Substitutions in a nanobody directed against a DUF4258 domain-containing protein

The surface covered by this nanobody is a largely hydrophobic strand and its neighbouring loops on a DUF4258 domain-containing protein from Actinomycetota. All structures and binding outcomes described here are computed, not measured.

Target sequence: MSTGPVIADSARRHAIDDRDIIHAFNHPMWFEELGDGLVMIIGPSRSAQMVEVGVVDSEAGPVIVHAMPARRKFLR

Starting nanobody: EVQLVESGGGVVQPGRSLRLSCAASGFPDYDYYDHWVRQAPGKGLEWIGNIEQDGDTTYNPSLKSLVTISRDDSTNTLYLQMNSLRAEDTAIYYCARLPFVRRLGATIPLSHYWGKGTLVTVSS

The two are predicted to dock like this:
């Protein structure tokens, strides 16, 4: 049974609450493939702030390795 | 081809209501996250809310009392109902769609699409 993505310590460097990271991950609006298995997902926090969430795939499922307020360079 | 086309914008007086439409065409039979966003002059993008394939909606808490998102699956059209419009609601309104598949319990986005936007001007 899946319990959702793993949040790595690197994803907490910009002090986004884990619940806001998960909210953005679960409401994806946009994404970019950045190479080497890294995907940047753009979605809203619980307060509707746009968050970029960097995700790598692993054998045990997705691992979130990056999260911060979304930068304009990731919006199309 | 795959398209999202917004319509229904225009000039409206404060206090009035407006319904925007987003017609989707050419999309394969996937699941989608469908979103409305807006951008006021000189401001960044503001997320309004989304609707999922099962009809479940999630809203920007600052706008929740003023907006309703719905979808008519028979016409493949997404709607944004806005009530009690204010001058600060002046913006270009965009619909966005993200098709995805589920694999091993994970949501895997396949692509993303944006409409060209429809302008709403709230002015007395």
């Amino acid at each position: 049974m899946s319990t959702g993505p793993v949040i790595a310590d690197s994803a907490r460097r910009h002090a986004i609450d884990d619940r806001d990271i998960i909210h953005a991950f679960n409401h994806p609006m946009w994404f970019e493939e950045l190479g080497d298995g890294l995907v940047m997902i753009i979605g809203p926090s619980r307060s509707a702030q746009m968050v970029e969430v960097g995700v790598v795939d692993s054998e045990a499922g997705p691992v979130i390795v990056h999260a911060m307020p979304a930068r304009r360079k990731f919006l199309r | 081809e795959v398209q999202l086309v917004e319509s229904g914008g225009g000039v409206v007086q404060p206090g009035r209501s407006l319904r925007l439409s987003c017609a989707a065409s050419g999309f394969p039979d996937y699941d989608y996250y469908d979103h409305w966003v807006r951008q006021a002059p000189g401001k960044g993008l503001e997320w309004i809310g989304n609707i999922e394939q099962d009809g479940d909606t999630t809203y920007n808490p600052s706008l929740k009392s003023l907006v309703t998102i719905s979808r008519d699956d028979s016409t493949n059209t997404l709607y944004l109902q806005m009530n009690s419009l204010r001058a600060e609601d002046t913006a270009i309104y965009y619909c966005a769609r993200l098709p995805f598949v589920r694999r091993l319990g994970a949501t895997i986005p396949l692509s993303h699409y944006w409409g060209k936007g429809t302008l709403v001007t709230v002015s007395s």

Numbering is sequential along each chain, without an antibody scheme. Initially, binder Tyr33, His35, Leu98, Pro109, His112 and Trp114 cover the target stretch from Pro28 to Phe31, while framework Trp47 rests on target Pro44 and Ala48. Each design is made from, and compared with, the best so far, called the parent.

Carrying Y33V, S111L and H112L, the complex is predicted to be far less stable than with the parent. The substitutions remove a tyrosine lying on target Pro28, a serine grazing Phe31, and a histidine that contacts Trp30 and Phe31 and hydrogen-bonds to the Phe31 backbone. No reliable pose emerges, and the starting nanobody remains the parent.

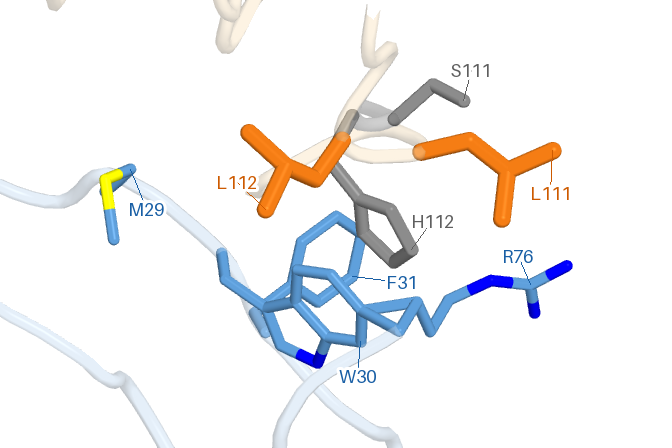
H112L and S111L, laid onto the parent's pose, with old side chains gray, new ones orange, and target Met29, Trp30, Phe31 and Arg76 blue. Throughout, dashed lines are the polar contacts of just the one model drawn; the text goes by what most predictions agree on, which may be fewer bonds.

Introduced together, Y33L and L104G are a predicted improvement for binding. In CDR1, Leu33 meets target His27 as well as Pro28, while Gly104 in CDR3 brushes the target's N-terminus, where leucine made no lasting contact. The pose shifts, perhaps because smaller side chains allow a closer fit, and binder Ala106 reaches target Phe25. This design becomes the parent.

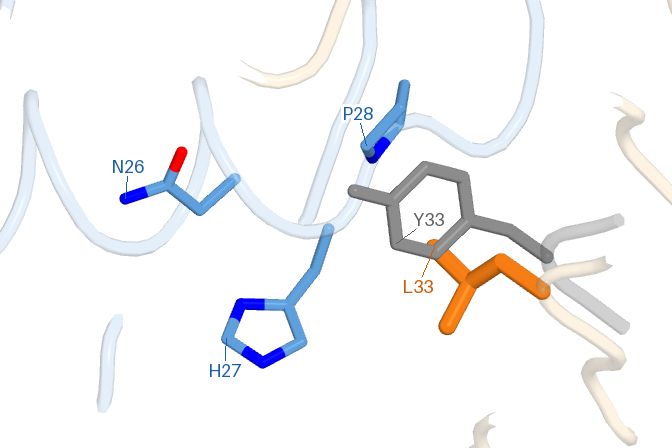
Y33L beside target Asn26, His27 and Pro28.

The affinity of the H35Y, R102E and G105H design is estimated to be far below the parent's. Binder His35 had hydrogen-bonded to the target Pro28 backbone and leaned on Met29, whereas the other two positions were peripheral. Tyrosine may be too large here, although the new complex cannot be placed with confidence.

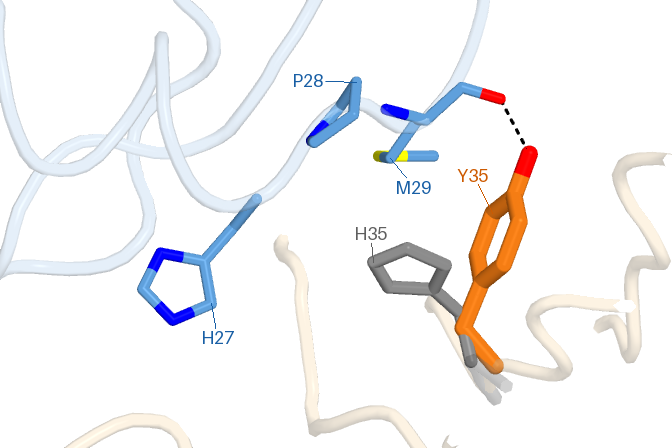
H35Y beside target His27, Pro28 and Met29.

With L98K, R102N and S111T included, the binder is expected to fall far short of the parent. Of these CDR3 positions, only 98 had substantial contacts, with target Pro28 and Met29. The new pose is uncertain, but burying a charge against those nonpolar residues is plausibly costly.

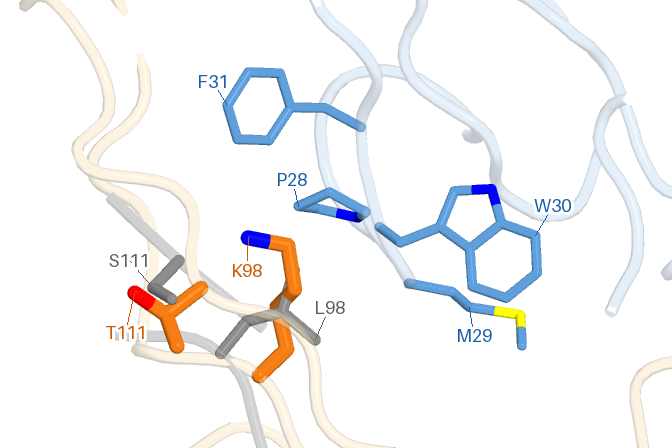
L98K and S111T with target Pro28 through Phe31.

For R102T, G104S and A106R, comparison with the parent predicts weaker binding. Binder residue 106 trades its contact with target Phe25 for a salt bridge to Asp57 and packing against Pro62, while Thr102 and Ser104 stay clear. Framework Trp114 loses a hydrogen bond to the target Met29 backbone, and the salt bridge apparently does not cover the losses.

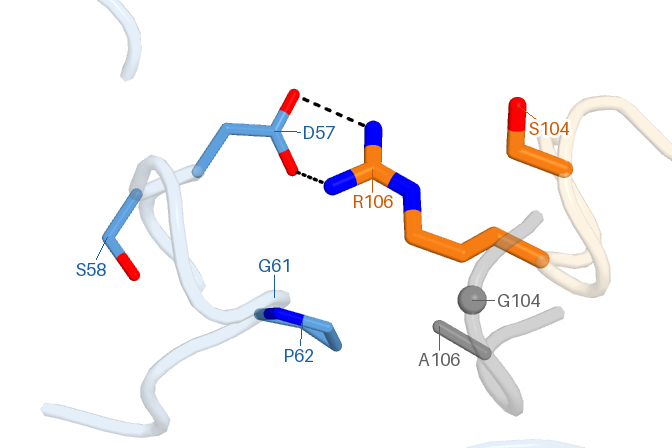
A106R and G104S near target Asp57 and Pro62, with the parent laid onto the new pose.

Bearing L98R, G105D and S111G, the modelled complex appears much less stable than the parent's. A charge again replaces the leucine on target Pro28 and Met29, while the other two positions had only glancing contacts. No dependable pose is available to confirm the cause.

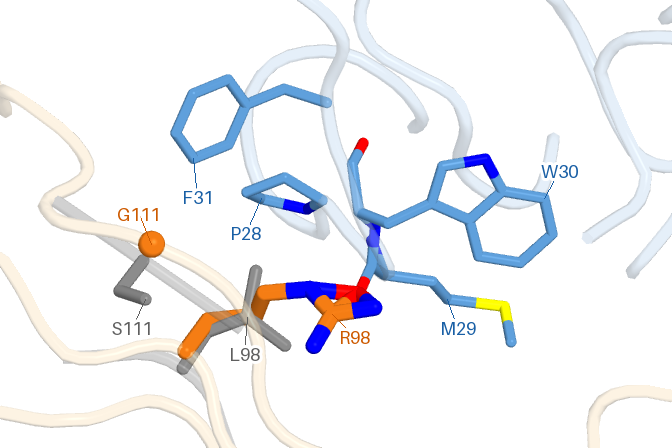
L98R and S111G with target Pro28 through Phe31.

In combination, H35L, N50E and P109Q are a large predicted setback for binding. Binder Gln109 keeps proline's contacts with target Pro28 and Phe31, and Glu50 in CDR2 gains a hydrogen bond to target His27. Leu35, however, retains only the packing on target Met29. Its side chain cannot hydrogen-bond to the Pro28 backbone, which may contribute to the decline.

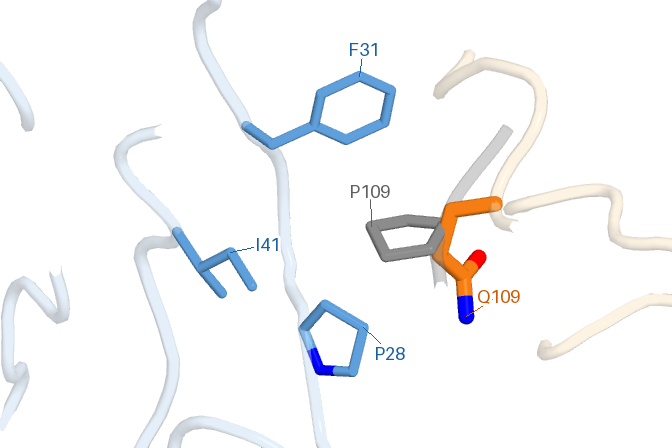
P109Q beside target Pro28, Phe31 and Ile41.

For the H35F, L98G and S111P design, estimated affinity is far lower than the parent's. Phenylalanine cannot supply histidine's hydrogen bond to target Pro28, and glycine removes the side chain covering Pro28 and Met29. Either could matter, as could a proline constraining CDR3, but the pose is unresolved.

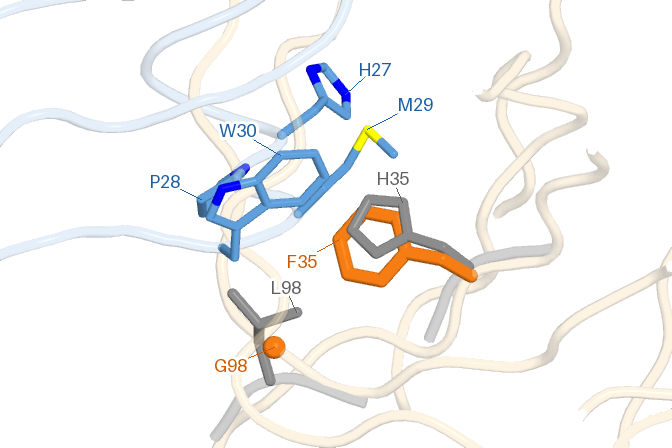
H35F and L98G, laid onto the parent's pose, with target His27 through Trp30.

Given N50P, L98F and S111G, the binder is expected to underperform the parent by a wide margin. Positions 50 and 111 still only graze the target, while Phe98 adds target Trp30 and Phe31 to leucine's contacts. The ring may displace its neighbours, since binder Ala106 leaves target Phe25, Pro109 leaves target Pro28, and Trp114 loses its hydrogen bond.

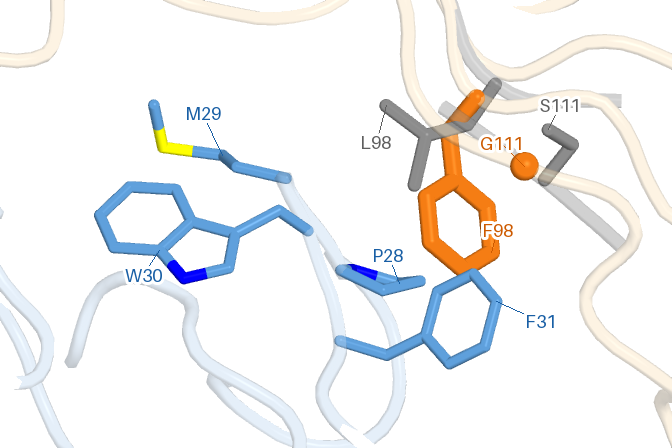
L98F and S111G with target Pro28 through Phe31.

Set against the parent, G105D, A106V and L110G give much weaker predicted binding. Binder Asp105 loses glycine's light contacts, Val106 misses target Phe25, and Gly110 still skims target Phe31. Binder His112 and Trp114 both lose their hydrogen bonds to the target strand, suggesting that CDR3 sits differently.

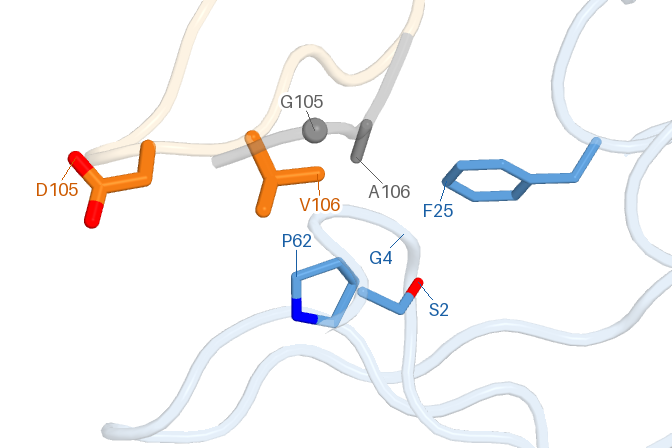
A106V and G105D with target Ser2, Gly4, Phe25 and Pro62.

Carrying H35Q, L98M and S111M, the complex is modelled as less stable than the parent's. Binder Gln35 preserves histidine's hydrogen bond and packing, and Met111 remains marginal. Met98 exchanges target Met29 for Trp30 and Phe31, while binder Pro109 slips off target Pro28. As with phenylalanine, a longer reach from position 98 may disturb nearby packing.

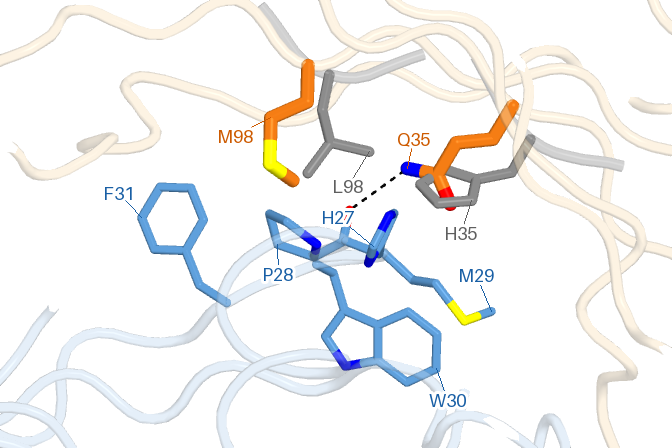
L98M and H35Q with target His27 through Phe31.

Introduced into the parent, L33F and T107N are a predicted setback. Binder Phe33 keeps target Pro28 but touches Asn26 instead of His27, and Asn107 gives up threonine's hold on Pro28. Like the original tyrosine, phenylalanine misses His27, so an aromatic ring may fit less well than leucine.

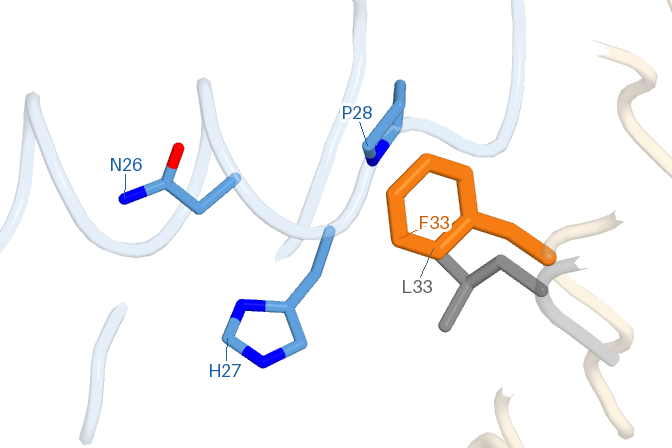
L33F beside target Asn26, His27 and Pro28.

The affinity of the L33V and S111N design is estimated to lie far below the parent's. Valine still meets target Pro28 but seems too short for His27. Binder Asn111, like serine, hardly engages target Phe31, while Pro109 loses target Pro28 and His112 loses its hydrogen bond.

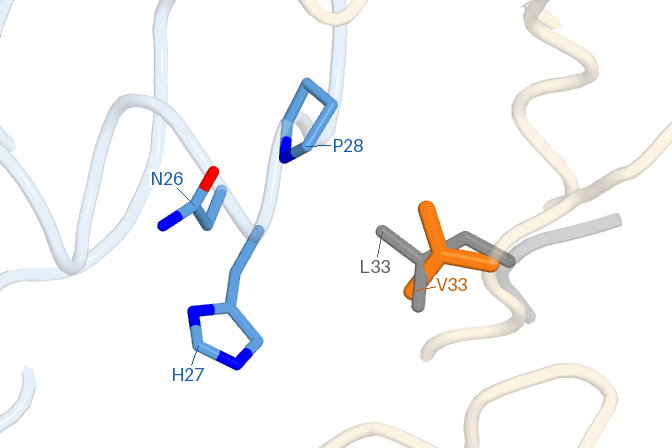
L33V beside target Asn26, His27 and Pro28.

With N50H, T58G and T107L present, the binder is expected to track the parent closely. In CDR2, His50 firms up a light contact with target His27, while Gly58 sheds only faint ones. Leu107 takes over threonine's packing on target Pro28, suggesting tolerance there. The substitutions are not carried forward.

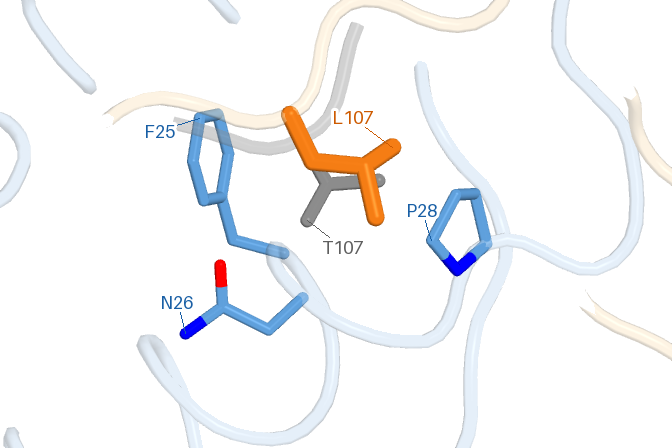
T107L beside target Phe25, Asn26 and Pro28.

For G105R and T107A, predicted binding is about equivalent to the parent's. Binder Arg105 loses glycine's glancing contacts, and Ala107 leaves target Pro28 to brush Phe25. Binder His112 loses its hydrogen bond, possibly offset by Thr58 settling against target His27. The parent is retained.

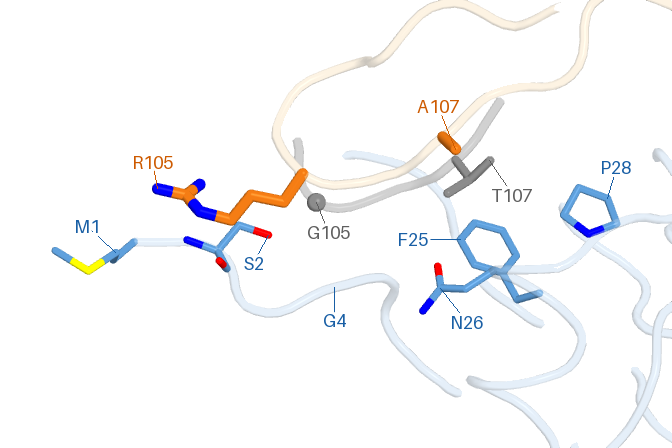
G105R and T107A with target Ser2, Gly4, Phe25, Asn26 and Pro28.

Bearing L98V, F100L and A106V, the modelled complex appears more stable than the parent's. The compact Val98 keeps target Pro28 and Met29, and Leu100 reaches Pro28, where phenylalanine had no lasting contact. Val106 extends from target Phe25 to Gly4 and Pro62. Binder Asn50 and Arg102 gain hydrogen bonds to target His27 and the Asn26 backbone, respectively. Because Val106 lacked steady contact alongside G105D and L110G, its fit probably depends on the surrounding loop. All three substitutions are kept.

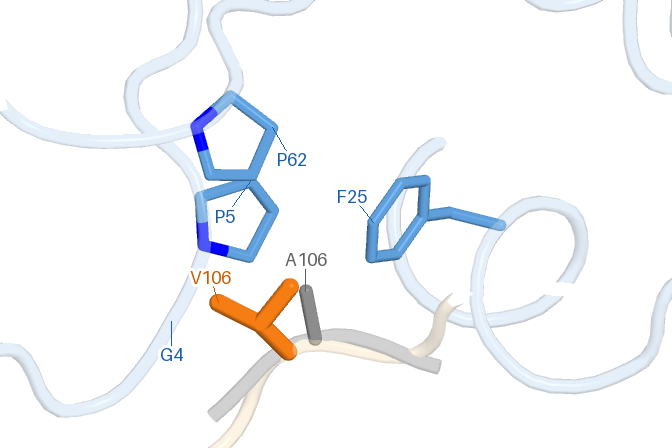
A106V beside target Gly4, Pro5, Phe25 and Pro62.

The best design overall combines Y33L, L98V, F100L, L104G and A106V. It has a confidently modelled interface and is predicted to bind far better than the starting nanobody.

Final nanobody: EVQLVESGGGVVQPGRSLRLSCAASGFPDYDYLDHWVRQAPGKGLEWIGNIEQDGDTTYNPSLKSLVTISRDDSTNTLYLQMNSLRAEDTAIYYCARVPLVRRGGVTIPLSHYWGKGTLVTVSS

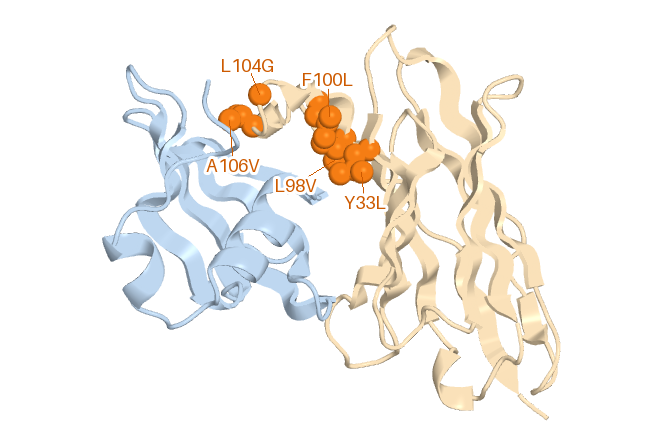
The whole final complex, with the target pale blue, the binder pale orange and side chains that differ from the start as orange spheres.

No substitution is tested alone, so preferences at single positions remain inferences. The predictions favor surrounding target Pro28 and Met29 with modest aliphatic side chains: leucine at binder positions 33 and 100, and valine or leucine at 98. They also favor keeping binder His35, His112 and Trp114, which combine packing with hydrogen bonds to the target backbone, along with the hydrophobic contacts of Pro109 and framework Val37, Leu45 and Trp47. Toward target Phe25, a small nonpolar residue at binder position 106 is preferred, in a loop that also carries Gly104, while positions 50, 58, 105 and 107 tolerate some change. The predictions disfavor charge, glycine or extra length at 98, aromatic rings or valine at 33, replacement of His35, and new contacts gained at the expense of those around the central strand.